Shaping a nanobody against hydroxymyristoyl-ACP dehydratase

The starting design was a nanobody (VHH) modelled against the strands and adjoining loops of hydroxymyristoyl-ACP dehydratase from Aquimarina. Every structure and outcome here was computed, and no affinity was measured.

Target sequence: MTTLSILKELPYQKPFLFVDRIIHVNEQQITGTYTFLEDEYFYKGHQKKEPVTPGFILIECMSQIGLVSLGIYLFRNELRDEPLGVAITDTNIHFYTSVLPGEKVTVISDKEYFKFNILKCKMVMYDSKQNLIAKGTITAKLTP

Starting nanobody: EVQLVESGGGLVQAGGSLRLSCVASGITANMPYMAWYRQPPGNERDWVATISDDGTNYADSVKGRFTVSRDNAKNTLYLQMNSLEPEDTATYYCWDVIREIWGQGTLVTVSS

Co-folded model of the target and the binder:
């Protein structure tokens, strides 16, 4: 399964798609990137005079790159009639640096465990200047 | 502009040890997330190890045999490879994950 085919299998579309590229993936790790657009819909309301990427949007970006994309890879040998089902069951994320419109983020995710279609990943997010944006874990139940 | 240069590759007998170095040159004071990858002949690059401010992580195939470390004063990343096997034969690359900068690679050949 190629990194491009992972993007095609993502169950998301604009304006709720936060994955530009999957740089590398294997059974243990995935790395990907996204550049937040200047005109993302949430900047109109968050914050009114000083747009900043909401923390929950950062969590969603981390999930799409670090968990869902890895999940697609992990199920690559299974036939599917529908997009991979994803239900996030737990998040524990700490935030360190804000992300502004136009900024590129890199997400690196390590598989902690994958059992009974439950995937738990430890993730970090960095900006292009190498500042730590966020880190922690996300767990989801996957439905192939 | 940052450049990464690997060194320390060569021919080694199975069971032997080798230490790879990756020196970062250019204007860089911070390399918070670095990795080693390897490309076996005729295969794709595969992840070997990661070192970050939060610690280290390893591919299952090298756990217990390889150790990644760094010397920030010298802007140098190391990969200590012990108990080498013919399957470890590959070109080894260091990678600045965030800058998306690869080194040129250094060839490691493990003979039986």
């Amino acid at each position: 399964m190629t990194t491009l085919s992972i993007l095609k299998e993502l169950p998301y579309q604009k304006p709720f798609l936060f994955v530009d590229r999957i740089i590398h993936v294997n059974e243990q790790q995935i790395t990907g990137t996204y550049t937040f657009l200047e005109d993302e819909y949430f900047y109109k309301g968050h914050q009114k005079k000083e747009p900043v990427t909401p923390g929950f949007i950062l969590i969603e970006c981390m999930s799409q790159i670090g968990l869902v994309s890895l999940g697609i890879y992990l199920f690559r040998n299974e036939l599917r009639d529908e997009p991979l089902g994803v239900a996030i069951t737990d998040t524990n994320i700490h935030f360190y640096t804000s992300v502004l419109p136009g900024e590129k983020v890199t997400v690196i995710s390590d598989k902690e465990y994958f059992k009974f279609n439950i995937l738990k990943c430890k993730m970090v997010m960095y900006d292009s200047k190498q500042n730590l944006i966020a880190k922690g874990t996300i767990t989801a139940k996957l439905t192939p | 502009e940052v450049q990464l240069v690997e060194s320390g590759g060569g021919l080694v007998q199975a069971g032997g040890s080798l230490r790879l170095s990756c020196v970062a040159s250019g204007i860089t004071a911070n390399m918070p997330y670095m990795a080693w990858y390897r490309q076996p002949p005729g295969n794709e690059r595969d992840w070997v190890a990661t070192i970050s401010d939060d610690g280290t992580n390893y591919a299952d195939s090298v756990k217990g045999r390889f150790t990644v470390s760094r010397d920030n004063a010298k802007n140098t990343l190391y990969l200590q490879m012990n108990s080498l096997e013919p399957e470890d034969t590959a070109t080894y690359y260091c990678w600045d994950v965030i800058r998306e900068i690869w080194g040129q690679g250094t060839l490691v050949t493990v003979s039986s």

Numbering is sequential along each chain. In the binder's CDR3, Glu100 formed salt bridges with target Arg21 and Lys104, while Trp95, Val97 and Ile98 covered target Ile23, Ile108 and Tyr126, respectively. Pro32 and Tyr33 of CDR1 also met Tyr126, and Asp54 of CDR2 paired with target Lys135. Framework residues Tyr37 and Trp47 rested against target His24 and Gln28.

1. Tyr33Val/Asp54Ser/Val97Ile came out ahead in the prediction and became the working design. Val33 kept target Ile108 and Tyr126 but released Val124, and Ile97 stayed on Ile108. Ser54 traded the Lys135 salt bridge for packing and a backbone hydrogen bond with target Lys122. Binder Asp53 and Trp47 gained hydrogen bonds to target Tyr126 and Gln29, respectively. This network may have helped, though no single substitution could be credited.

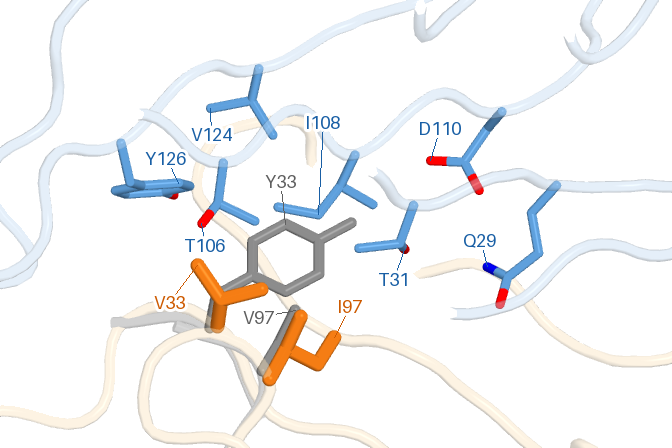
Tyr33Val/Val97Ile near target Ile108 and Tyr126, with old side chains gray, new ones orange and target residues blue. In every panel, a dashed line is a polar contact in that particular model; the text counts only contacts that most of the models share.

2. Val33Tyr/Arg99Leu fell far behind the working design. The restored tyrosine regained target Val124, and Leu99 lay closer against target Gln130, but binder Trp47 lost its hold on target Gln28 and Gln29. Extra local packing apparently did not offset the framework's loss.

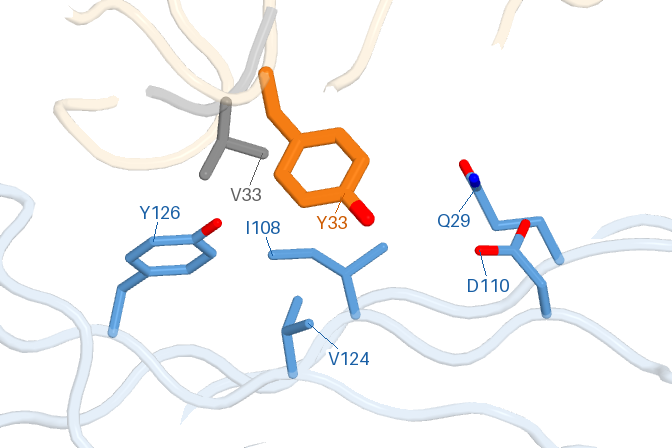
Val33Tyr beside target Ile108, Val124 and Tyr126.

3. Ala59Ile finished about level and was not kept. The larger side chain only grazed target Asn26 and Gln28, probably burying too little surface to matter. A new hydrogen bond from binder Asp46 to Asn26 brought no evident benefit.

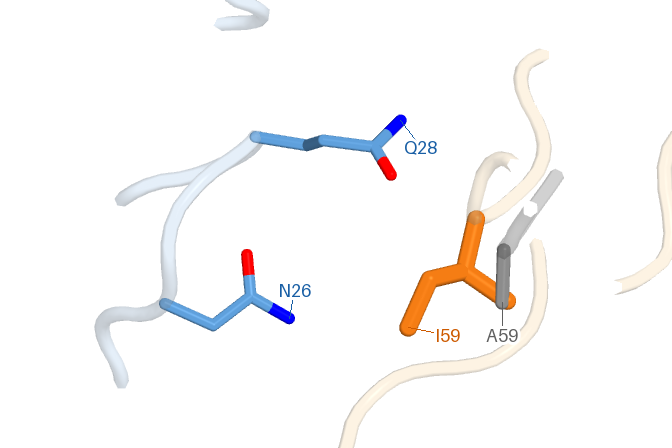
Ala59Ile near target Asn26 and Gln28.

4. Ser52Ala came out far behind. Serine had only brushed target Val124 and Tyr126, yet without its hydroxyl, binder Asp53 lost target Leu132 and Lys135, and binder Asn57 lost its packing against target Asp110. The serine may have supported the shape of CDR2.

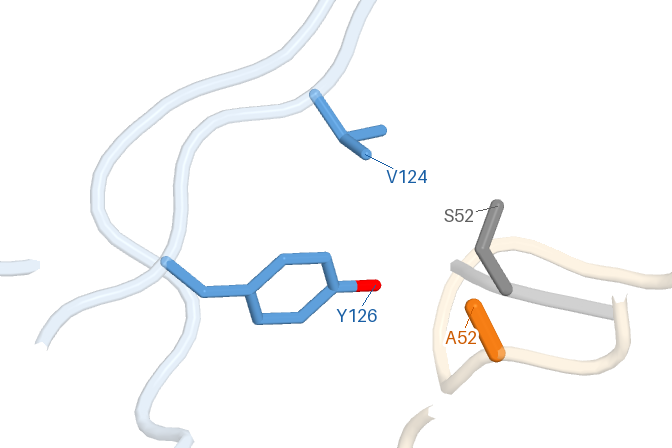
Ser52Ala beside target Val124 and Tyr126.

5. With Asn57Tyr, the design dropped behind. Asparagine had both touched target Asp110 and hydrogen-bonded to it, whereas tyrosine kept only the packing. The short amide seemed better placed to donate a hydrogen bond to that carboxylate.

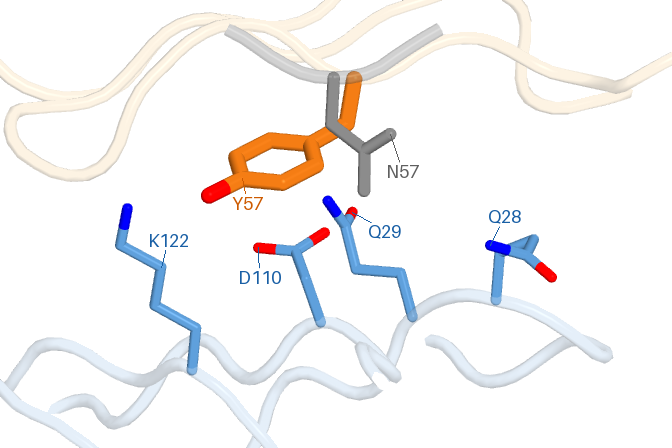
Asn57Tyr near target Asp110 and Lys122.

6. Asp53Glu/Ser54Asn/Ile97Phe trailed the working design. Glu53 kept the backbone hydrogen bond to target Tyr126 but lost the side-chain one, along with the bond to target Lys135. Asn54 lost the bond to target Lys122 while reaching Val124, and Phe97 added target Thr31. The larger residues appeared to gain packing at the expense of polar geometry.

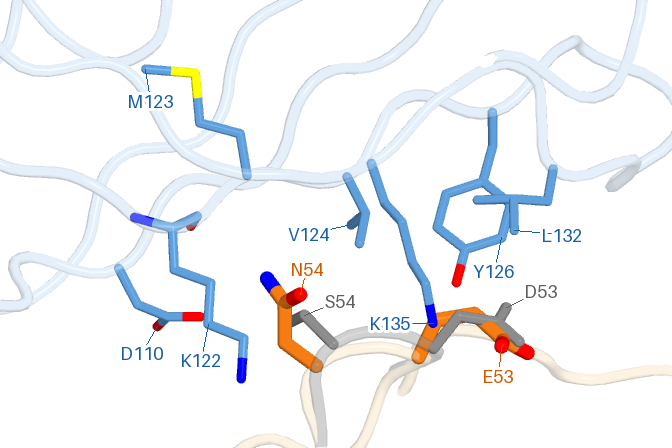
Asp53Glu/Ser54Asn among target Lys122, Tyr126 and Lys135.

7. Ser54Asp/Asn57Thr/Ile97Arg ended far behind. The variant could not be placed reliably on the target, so no contacts explained the result. Putting a charged arginine against hydrophobic target Ile108 was one possible cost.

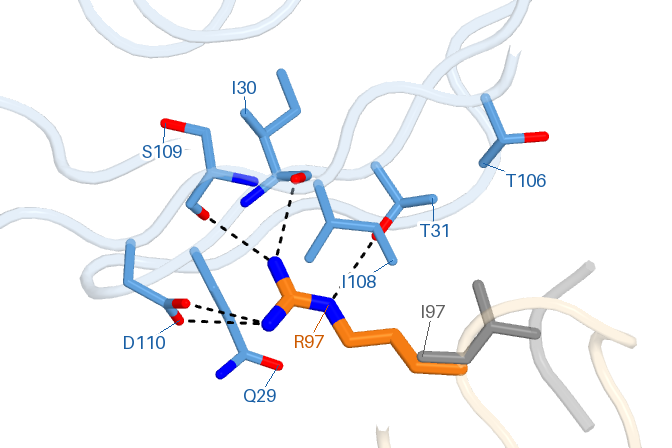
Ile97Arg with target Thr31, Ile108 and Asp110.

8. Thr50Lys left the prediction about even and was set aside. Lysine preserved the hydrogen bond to target Gln29, reached target Ile108 and formed a salt bridge with target Asp110. However, binder Trp47 and Asn57 lost their hydrogen bonds to Gln29 and Asp110, so gains and losses may have cancelled.

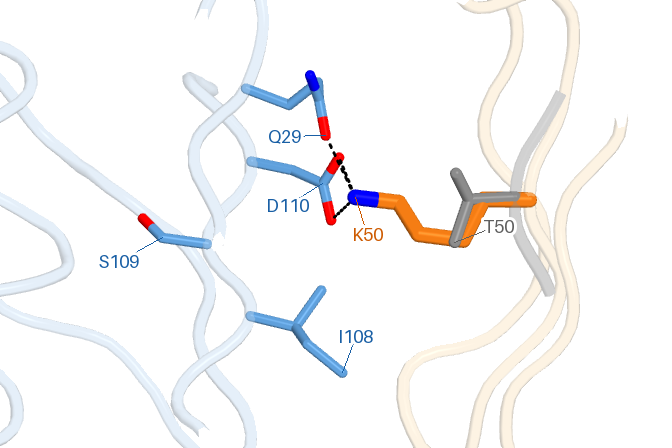
Thr50Lys near target Gln29, Ile108 and Asp110.

9. The prediction put Asp53Met/Ile97Phe far behind. Met53 made no lasting contact where aspartate had engaged target Tyr126, Leu132 and Lys135. Phe97 left target Ile108 for His24 and Thr31, and binder Trp47 moved from target Gln28 to His24. Despite new hydrogen bonds elsewhere, the pattern suggested a shifted, poorer fit.

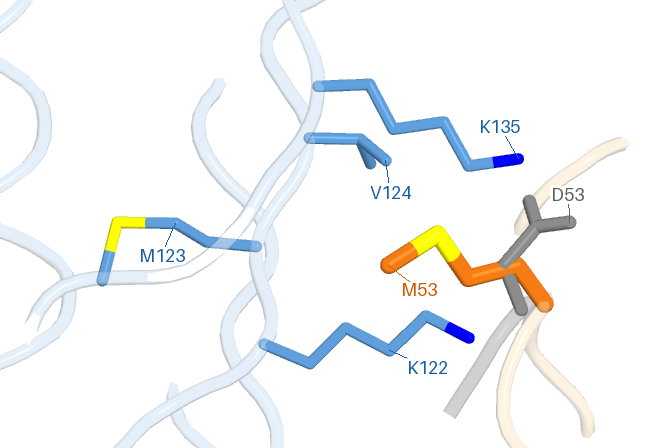
Asp53Met near target Lys122, Val124 and Lys135, with the old binder laid onto the new pose.

10. Asp53Phe/Glu100Tyr also came out far behind. Both rings preserved packing, but Phe53 lost the side-chain hydrogen bond to target Tyr126 and the backbone bond to Lys135, while Tyr100 gave up the salt bridges to target Arg21 and Lys104. Aromatic bulk seemed a poor replacement for one or both carboxylates.

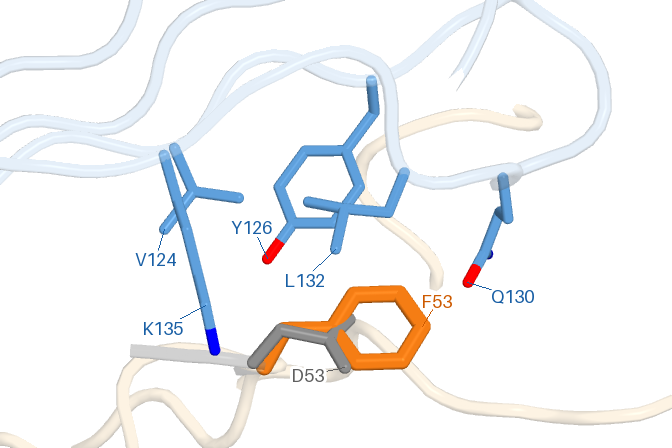
Asp53Phe among target Tyr126, Leu132 and Lys135.

11. Ser54Asp/Arg99Leu landed far behind. Asp54 left target Lys122 and recovered its salt bridge with Lys135, while Leu99 leaned on target Gln130. The hydrogen bonds that binder Asp53 and Trp47 had gained in variant 1 disappeared, suggesting that this salt bridge came with a less favorable arrangement of the interface.

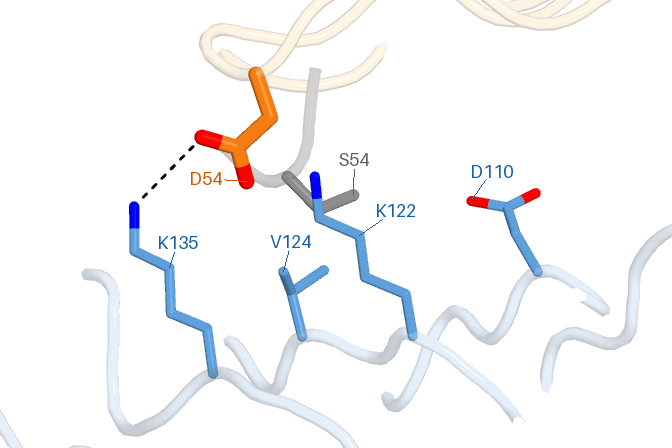
Ser54Asp near target Lys122 and Lys135.

12. Ile97Leu/Ile98Gln came out behind. Leu97 met target Thr31 in place of Ile108. Gln98 added hydrogen bonds to target Thr106 and the Asp127 backbone, but binder Trp47 and Asp60 lost theirs to target Gln29 and Gln28. Leaving Ile108 or loosening the framework may have outweighed the new bonds.

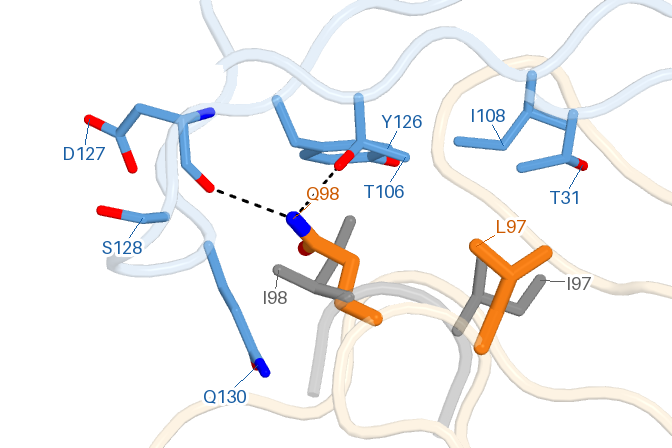
Ile97Leu/Ile98Gln near target Thr31, Thr106, Ile108 and Asp127.

13. Met31Arg/Pro32Asn moved ahead and replaced variant 1 as the working design. Arg31, like methionine, only skimmed target Gln130. Asn32 gave up proline's packing against target Tyr126 and Gln130, while binder Asp96 gained a hydrogen bond to Gln130. These contacts hardly explained the gain, although removing proline may have let CDR1 relax.

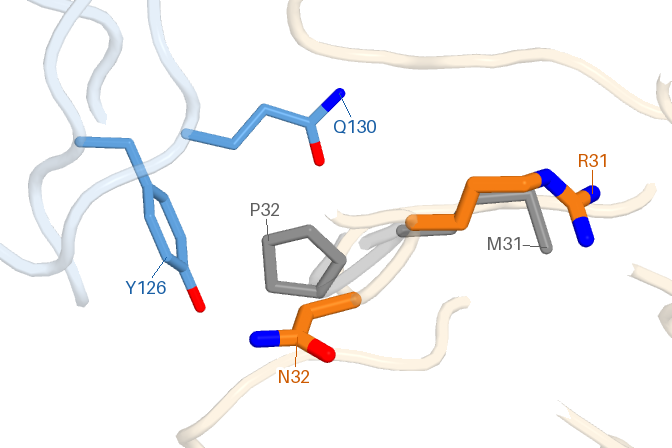
Met31Arg/Pro32Asn beside target Tyr126 and Gln130.

14. Asp53Pro fell far behind the new working design. Only a faint contact with target Tyr126 remained of aspartate's network, and binder Ser54 lost target Lys122. Proline has neither a carboxylate nor a backbone NH, and its ring probably distorted CDR2. Changed alone here, position 53 proved highly sensitive.

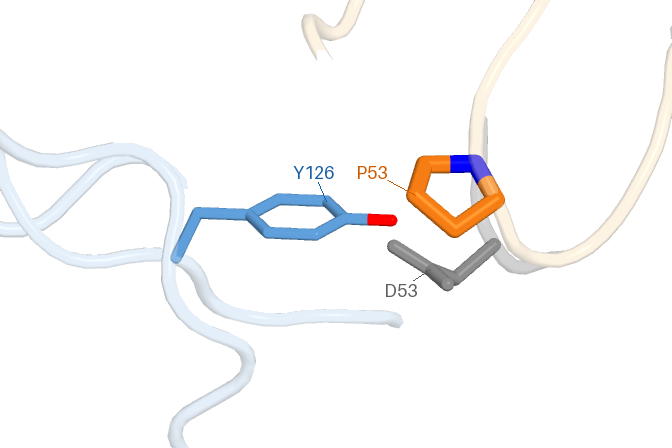
Asp53Pro beside target Tyr126, with the old binder laid onto the new pose.

15. Trp95Ile/Glu100Ile finished far behind. Ile95 failed to reach target Ile23 as tryptophan had, and Ile100 kept Ile23 but could not pair with target Arg21 and Lys104. Binder Asp53 also lost its hydrogen bonds to target Tyr126. The missing ring, the missing charge or both could have been responsible.

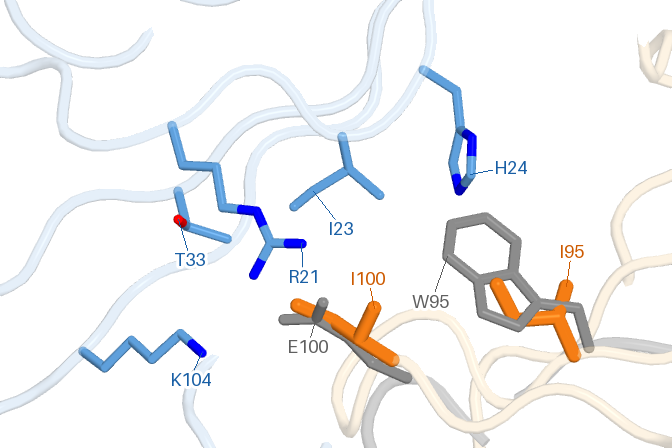
Trp95Ile/Glu100Ile near target Arg21, Ile23 and Lys104.

16. Arg99Leu came out ahead and was carried forward. Arginine had scarcely met target Gln130, and leucine had no stable target partner. Binder Asp96 lost its bond to Gln130, while binder Asn32 and Val33 gained backbone hydrogen bonds to it, so the benefit was probably indirect. This pointed to the accompanying substitutions as the trouble in variants 2 and 11, although CDR1 had changed since then.

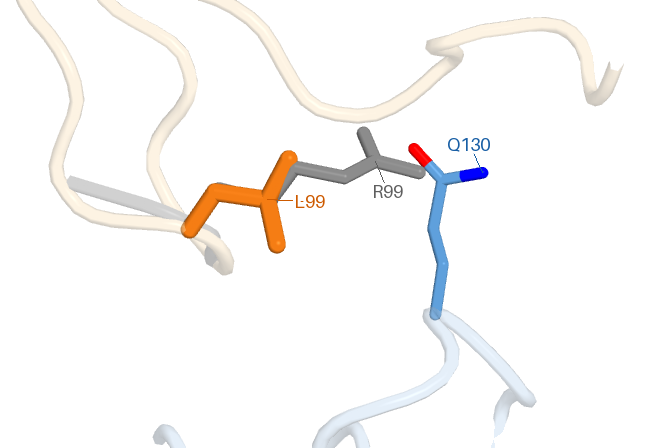
Arg99Leu near target Gln130.

The best design overall was variant 16, carrying Met31Arg/Pro32Asn/Tyr33Val/Asp54Ser/Val97Ile/Arg99Leu. It came out far ahead of the start in the prediction, with a confidently modelled interface.

Final nanobody: EVQLVESGGGLVQAGGSLRLSCVASGITANRNVMAWYRQPPGNERDWVATISDSGTNYADSVKGRFTVSRDNAKNTLYLQMNSLEPEDTATYYCWDIILEIWGQGTLVTVSS

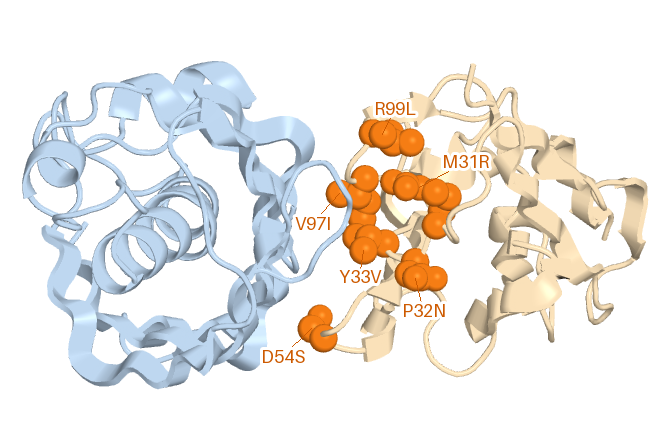
The final complex, with the target pale blue, the binder pale orange and side chains that differ from the start as orange spheres.

The predictions favored a binder with a compact, polar CDR2: Ser52 beside target Tyr126, Asp53 hydrogen-bonded to Tyr126 and target Lys135, Ser54 at target Lys122, and the Asn57 amide at target Asp110. Hydrophobic cover came from binder Val33, Trp95, Ile97 and Ile98 over target Ile23, Ile108 and Tyr126, with acidic binder Glu100 facing target Arg21 and Lys104, though these five positions were only changed in combinations. The favored design also held its CDR1 backbone against target Gln130, with leucine at binder position 99, and kept its framework on target His24, Gln28 and Gln29.

The predictions disfavored alanine at binder position 52, proline at 53 and tyrosine at 57. Every combination that replaced Asp53, Ile97 or Glu100 also fell behind. Extra bulk or a new salt bridge offered no predicted advantage when existing hydrogen bonds were lost in exchange.